# Nanobody substitutions against a DUF2384 protein

A phenylalanine sits in a loop near the C-terminus of the target, a DUF2384 domain-containing protein from Pseudomonadota, beside a largely helical surface. The binder is a 123-residue nanobody. All structures and binding effects described here are computed, not measured.

Target: MSTTPHHDDFAKVLAAALEVQPDQQRAEIFIKIEPIAAFGGRTLLQLVAEGRTDAAISYLESISSGFEG

Starting nanobody: QVQLQESGGGLVQAGGSLRLTCALSERDDGILELGWFRQPPGKEREFVASLKVVFSITHYTDSVKGRFTISRDNAENTLYLQMNSLKTEDTAVYYCAARIWDPRRGGRTNDYWGQGTQVTVSS

In silico complex, binder last:
């Protein structure tokens, strides 16, 4: 049984961000720099550092969704 | 709970322009996407345009591309739909909508709708 340490968590967040913004450079800048109002102004990178990677991924997945038509 | 209020509808001749406004009653940190839908007489409500607030990604139904522009004034908490080169087929009640995400509810989203504003395009 292997565990995935938190050091892979940036890659998971990046994968989710690329579904919203396929340009990898823009997606990485967003993760590192953009304050997210829904998280009190934290960046997604800060959420990863705080152990909240699943919340960051859930946020990005919600953006990828659309209106329930 | 956020409330949405449309304004700016009215009667306009074909070829004319209108700008619809949607005022959101409060700033909501969880807004993911804003949109415009319309319901033509005797038909089901249909998608017109949307704006994902992250990366400012816009999407339009084919029949309005090049004529309609969705935009947002974040400081005024207001969504717009600029409608140019209007056609009689654009006659409908127009609704604004918001998808709002709440991290405290496990990342679930809710859709909120305005009451609608009538746009009538005469030939």
């Amino acid at each position: 049984m292997s565990t995935t340490p938190h050091h892979d968590d940036f890659a998971k967040v990046l994968a989710a961000a690329l579904e919203v913004q396929p340009d990898q450079q823009r997606a990485e800048i967003f993760i590192k720099i953009e304050p997210i109002a829904a998280f009190g102004g934290r960046t997604l990178l800060q959420l990863v550092a705080e152990g909240r990677t699943d919340a960051a991924i859930s946020y990005l997945e919600s953006i990828s969704s659309g209106f329930e038509g | 709970q956020v409330q949405l209020q449309e304004s700016g509808g009215g009667l306009v001749q074909a070829g004319g322009s209108l700008r619809l406004t949607c005022a959101l009653s409060e700033r909501d940190d969880g807004i993911l996407e804003l949109g415009w839908f319309r319901q033509p007489p005797g038909k089901e409500r249909e998608f017109v345009a949307s704006l994902k607030v992250v990366f400012s990604i816009t999407h339009y139904t084919d029949s309005v591309k090049g004529r309609f522009t969705i935009s947002r004034d974040n400081a005024e908490n207001t969504l717009y739909l600029q409608m140019n080169s209007l056609k009689t087929e654009d006659t409908a009640v127009y609704y604004c909508a918001a998808r709002i995400w709440d991290p405290r509810r496990g990342g679930r989203t809710n859709d909120y709708w305005g009451q609608g504003t009538q746009v009538t395009v005469s030939s």

Numbering runs sequentially along each chain, without an antibody scheme. That phenylalanine is the target's F67, and the nanobody surrounds it with E33, F37, A97 and R99. Elsewhere, CDR2 meets the target's V20, Q21, F30 and I63, while CDR1 and CDR3 share the stretch formed by target A37 to F39, Y59 and S62. Every substitution is in the nanobody, and each mutant is compared with its parent, the best design so far.

1. L32T+K52F+F55Y alters CDR1 and CDR2. L32 lies against the target's Y59, S62 and I63, K52 hydrogen-bonds to the backbone of I63 and S65, and F55 covers V20, Q21 and F30. The mutant is a far poorer predicted binder, with no reliable placement on the target. Losing both leucine's nonpolar surface and lysine's amine could be responsible, but there are no contacts to check.

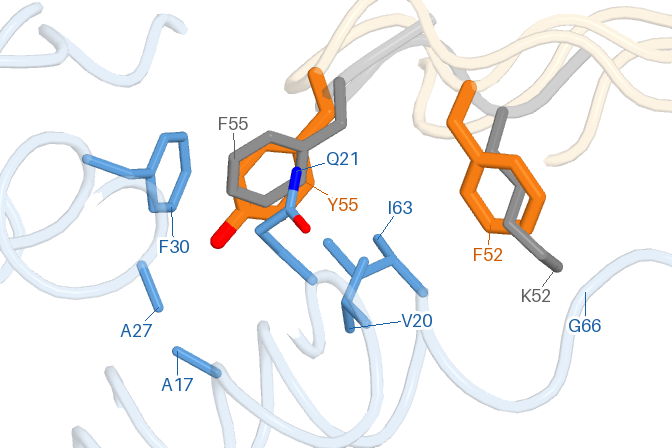
F55Y and K52F near target V20, F30 and I63, with old side chains gray, new ones orange and target residues blue. Only one of the repeated predictions is pictured each time, with dashes for its possible hydrogen bonds; the discussion ignores those that don't recur across predictions.

2. W101Y+D111E changes CDR3, where W101 contacts the target's A38, F39, Y59 and S62, hydrogen-bonding to the last, and D111 bonds to the backbone of E68. The modelled interface improves, and this mutant becomes the parent. Y101 keeps F39, Y59 and S62, though not the hydrogen bond. E111 contacts F67 and E68 and bonds to the backbone of E68 and G69, while nanobody R45 also reaches G69. Glutamate's extra length may help secure the tail, but either substitution could carry the gain.

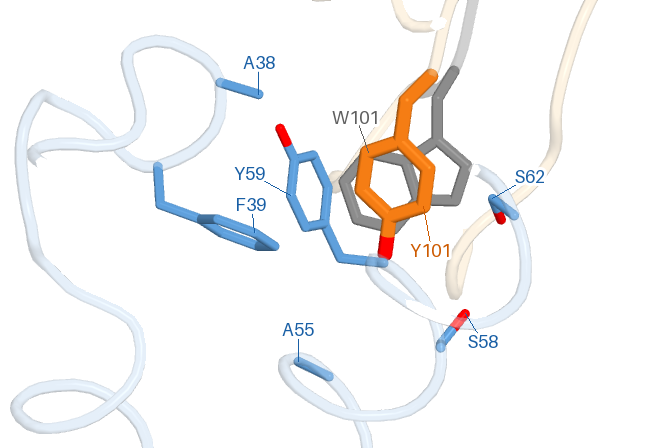
W101Y beside target F39, Y59 and S62.

3. In L34D+G35L+F55L, the two CDR1 residues only graze the target's F67, whereas F55 spans V20, Q21, R26 and F30. The combination is predicted to impair binding severely. L55 retains just V20 and F30, and L35 meets F67 as nanobody E33 loses it. D34 has no steady contact, and because this position usually faces the nanobody core, its charge may disturb the fold.

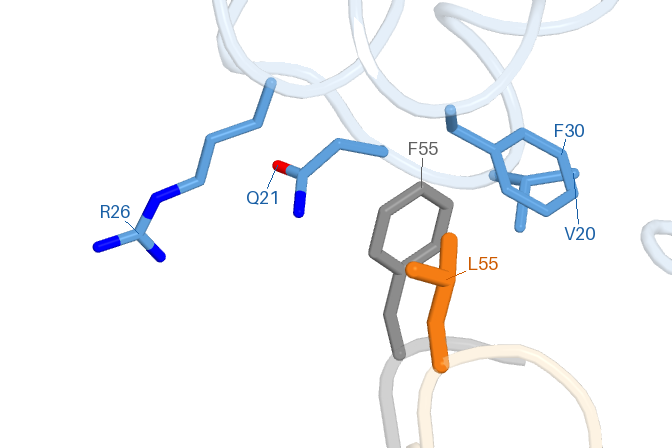
F55L with target V20, Q21, R26 and F30.

4. S50P+F55S replaces a CDR2 serine at the edge of the target's F67 and the ring lying across V20, Q21, R26 and F30. Predicted binding falls sharply, and the complex has no dependable arrangement. Serine offers little to that largely nonpolar patch, and proline may distort the strand entering CDR2.

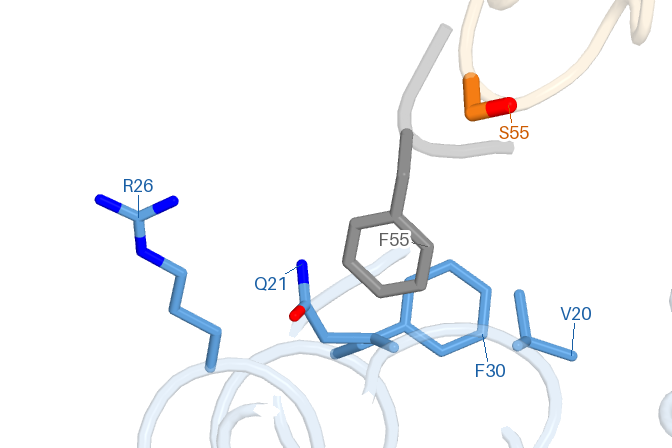
F55S facing target V20, Q21, R26 and F30.

5. G35S+A98W enlarges two residues, in CDR1 and CDR3, that just brush the target's F67. The result is a poorer predicted binder. S35 now rests against F67, but W98 stays peripheral, and nanobody R45 and R99 lose hydrogen bonds to the backbone of target G69 and G66. The added bulk may shift the tail.

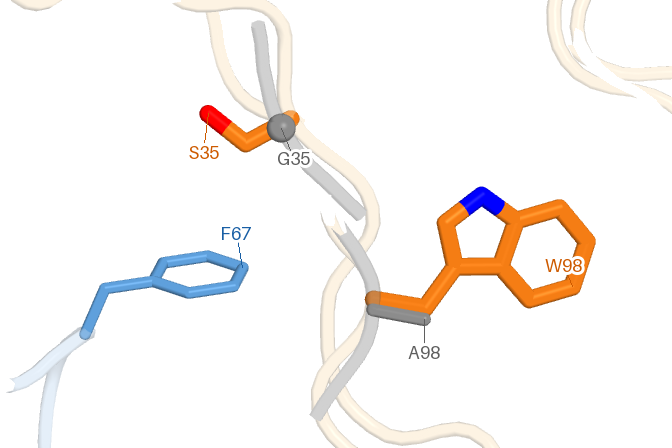
G35S and A98W around target F67.

6. E33N+V54P takes a CDR1 glutamate lying against the target's F67 and a CDR2 valine touching F30 and I63. Here the modelled interface deteriorates. P54 keeps both partners and N33 adds G66, yet nanobody K52, R45 and E111 each lose a bond to the target backbone. I suspect a small repositioning that preserves packing but spoils hydrogen-bond geometry.

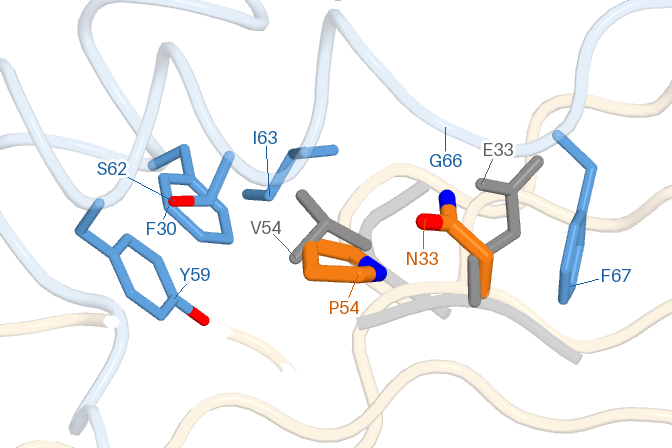
V54P and E33N with target F30, I63, G66 and F67.

7. F55W+R99L+E111N touches both ends of the site. F55 covers the patch around target V20 and F30. R99 lies along G66 and F67 and bonds to the backbone of S62 and G66, while E111 holds that of E68 and G69. This is a better predicted binder, and all three substitutions pass into the new parent. W55 contacts V20, Q21 and F30, L99 keeps G66 and F67, and N111 largely lets go. Nanobody E33 gains a bond to the F67 backbone, and S50 closes against that residue. A snugger enclosure of F67 and a broader ring at 55 plausibly outweigh the lost hydrogen bonds, though their shares are unknown.

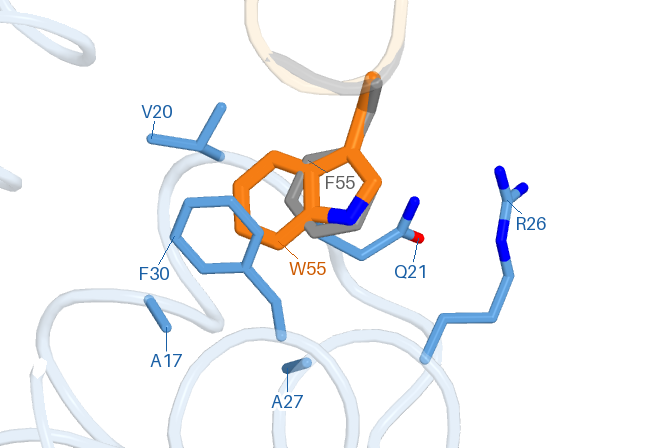
F55W among target V20, Q21, R26 and F30.

8. W55I+Y101F edits the aromatics facing the target's V20, Q21 and F30 and its F39, Y59 and S62, respectively. The pair is predicted to impair binding. F101 keeps tyrosine's partners and adds S58, but I55 reaches only V20, and nanobody V54 and I57 lose I63 and V20. The smaller, branched side chain at 55 is the likelier cause, apparently loosening CDR2.

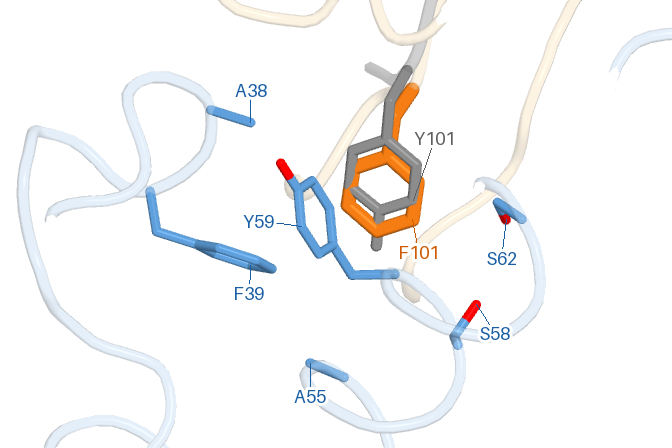
Y101F alongside target F39, S58, Y59 and S62.

9. L32Q+K52Y+A98Y replaces the leucine on target Y59, S62 and I63, the lysine bonded to the I63 backbone, and an alanine marginal to F67. The modelled interface deteriorates badly. Y52 bonds to the backbone of I63 and G66, Y98 remains marginal, and Q32 trades its packing for a hydrogen bond to S62. Those bonds probably cannot repay the lost hydrophobic contact, although the tyrosines may also contribute.

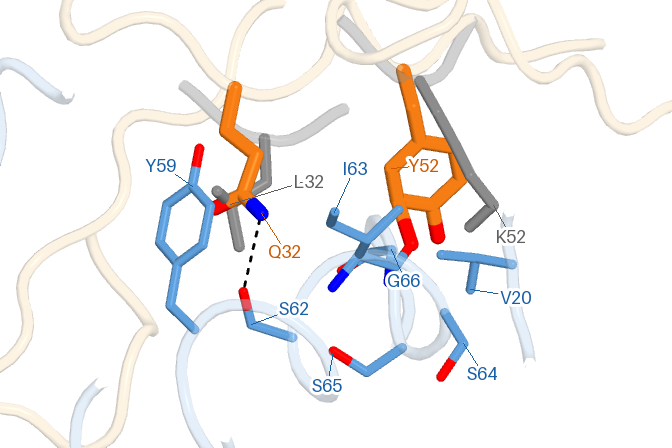
K52Y and L32Q near target Y59, S62, I63 and G66.

10. With E33L+P103D, the substituted residues are the glutamate that contacts the target's F67 and bonds to its backbone, and a CDR3 proline against A38 and F39. The mutant is a poorer predicted binder. L33 touches I63, G66 and F67 but cannot make the side-chain hydrogen bond, and nanobody K52 loses its own to I63. D103 gives up A38 and forms a salt bridge with the target's R52. The missing backbone bonds may matter more than the added contacts.

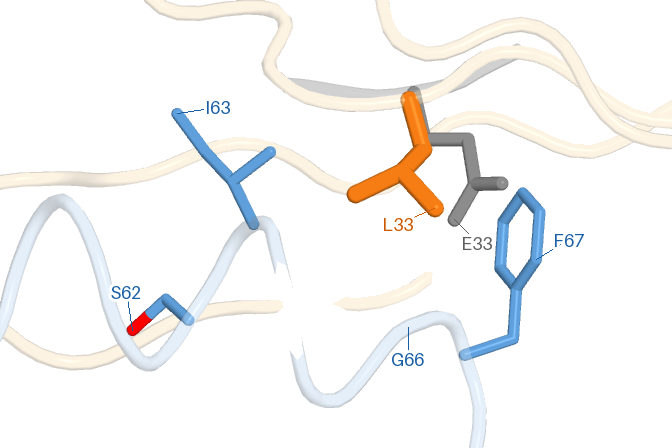
E33L next to target I63, G66 and F67.

11. L32I+G35S+L99D changes the leucine on target Y59, S62 and I63, the glycine bordering F67, and the leucine on G66 and F67. Together they are predicted to impair binding greatly. I32 keeps the same partners and S35 remains peripheral, but D99 scarcely reaches F67, and nanobody S50 and A97 lose it. A short, charged side chain seems a poor wall for the pocket holding that ring.

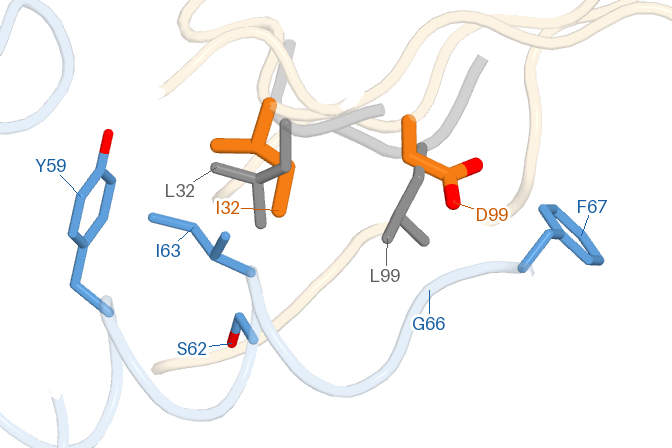
L32I and L99D with target Y59, I63, G66 and F67.

12. D29T+G107L involves a CDR1 aspartate on the target's A37 and a CDR3 glycine skimming S58 and S62. The modelled interface deteriorates. T29 has no lasting contact, while L107 meets S58. Losing A37 or restricting a flexible glycine could explain it, but the contacts do not decide the matter.

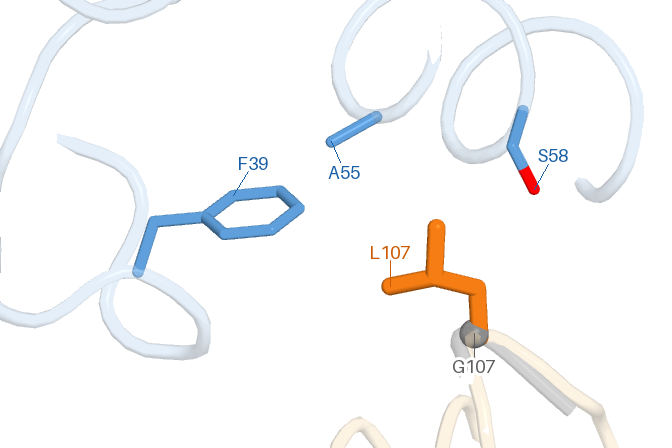
G107L near target F39, A55 and S58.

13. G35Y+T109S alters residues in slight contact with the target's F67 and S62, respectively. This yields a much poorer predicted binder. S109 hydrogen-bonds to S62 and Y35 meets F67, but nanobody E33 and S50 lose F67 altogether. Tyrosine probably fills space that the target's ring needs, echoing the loss of the E33 contact with L35.

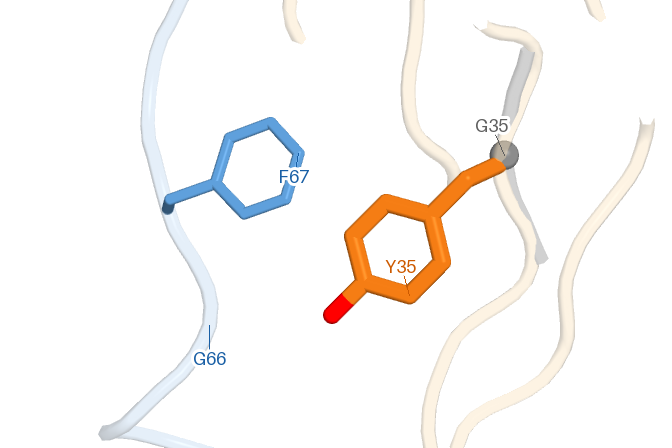
G35Y beside target G66 and F67.

14. I57P+L99S+T109K replaces the CDR2 isoleucine on target V20, the leucine on G66 and F67, and the threonine near S62. Predicted binding is heavily impaired. K109 bonds to S65 and the backbone of G66 and E68, and S99 also bonds to G66. However, P57 leaves V20, and nanobody S50 and the E33 hydrogen bond disengage from F67. Extra polar links along the tail seem unable to replace nonpolar packing.

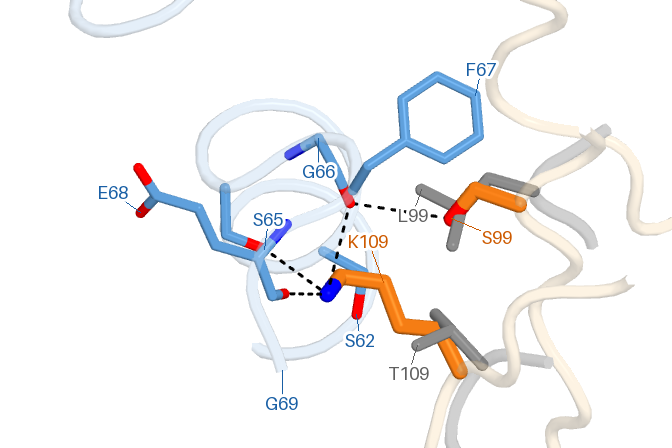
T109K and L99S along target S62 and S65 to G69.

15. W55F+L99R+Y101L restores two starting residues and changes the tyrosine on target F39, Y59 and S62. In the parent, W55 covers V20, Q21 and F30, and L99 flanks G66 and F67. The modelled interface deteriorates sharply. F55 keeps those partners and R99 adds backbone bonds, but L101 holds only Y59, and nanobody P103 loses A38. Since F55 and R99 both served in earlier parents, suspicion falls on the missing ring at 101.

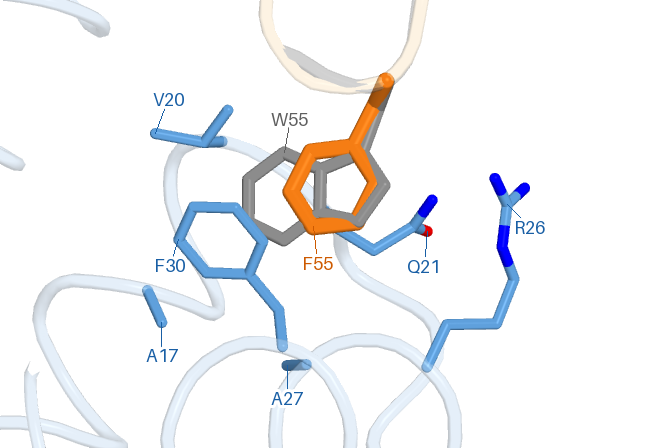
W55F with target V20, Q21 and F30.

16. A98L+P103D pairs the alanine at the fringe of target F67 with the proline on A38 and F39. Predicted binding is essentially unchanged, and the parent stays. L98 is still marginal, and D103 again exchanges A38 for a salt bridge to the target's R52. That looks like an even trade, which points to E33L as the likelier liability in mutant 10.

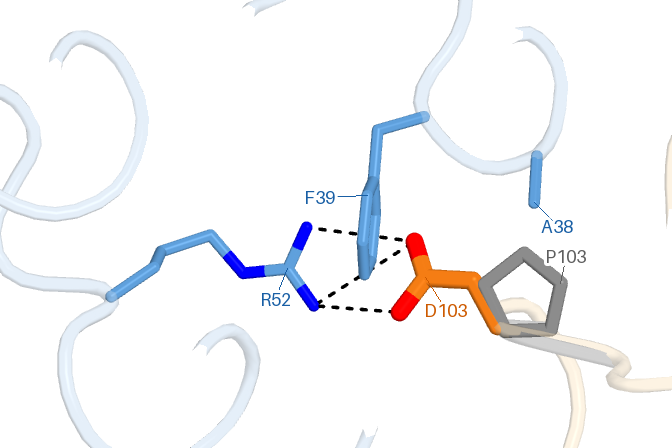
P103D with target A38, F39 and R52.

17. D29S+W55F+Y101L changes the residues on target A37, on V20, Q21 and F30, and on F39, Y59 and S62. It is a far poorer predicted binder. S29 keeps A37 and adds a backbone bond to A38, and F55 covers its patch, including R26, but L101 makes only glancing contact with A38 and Y59. This strengthens the inference that 101 needs a ring, although Y101L is never tested apart from W55F.

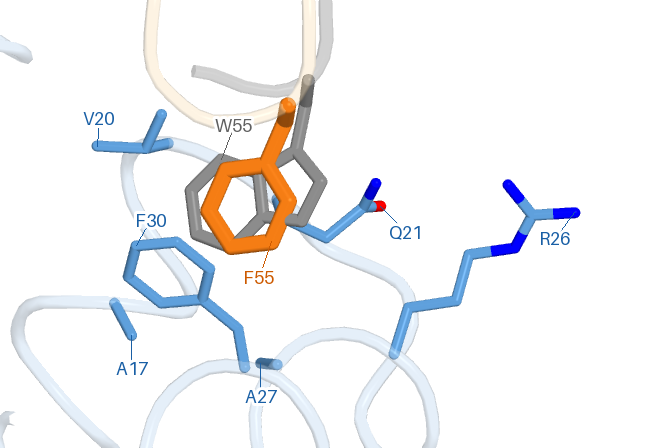
W55F against target V20, Q21, R26 and F30.

The best design overall is mutant 7, which differs from the start by F55W+R99L+W101Y+D111N. It is a far better predicted binder than the starting nanobody, and its interface is modelled with confidence.

Final nanobody: QVQLQESGGGLVQAGGSLRLTCALSERDDGILELGWFRQPPGKEREFVASLKVVWSITHYTDSVKGRFTISRDNAENTLYLQMNSLKTEDTAVYYCAALIYDPRRGGRTNNYWGQGTQVTVSS

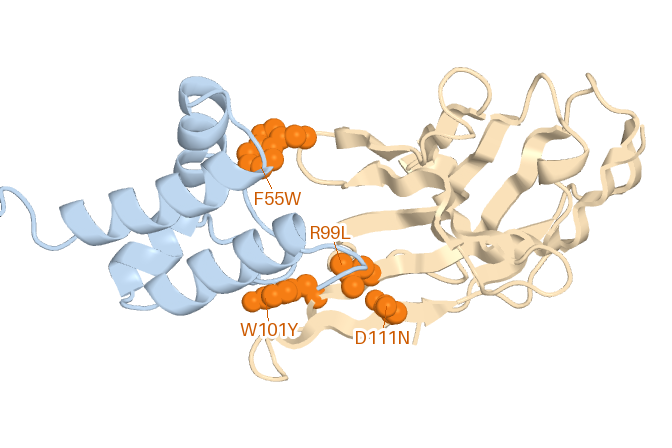
The final complex, with the target pale blue, the nanobody pale orange and side chains that differ from the start as orange spheres.

The predictions favor a close enclosure of the target's F67, built from nanobody E33, F37, S50, A97 and L99, with glycine at 35 apparently leaving room for the ring. They favor aromatics at two positions: tryptophan at 55 over target V20, Q21 and F30, supported by nanobody V54 and I57, and tyrosine at 101 against target F39, Y59 and S62. Nanobody L32 supplies nonpolar contact with target Y59 and I63, while E33 and K52 provide side chains that hydrogen-bond to the target backbone.

Because substitutions always come in groups, the warnings are inferences too. The predictions disfavor bulk at 35, non-aromatic residues at 55 or 101, polar ones at 32, short polar or acidic ones at 99, and new prolines in CDR2. Larger residues at 98 gain no real contact, and extra hydrogen bonds or a peripheral salt bridge bring no evident predicted benefit when they come at the cost of packing.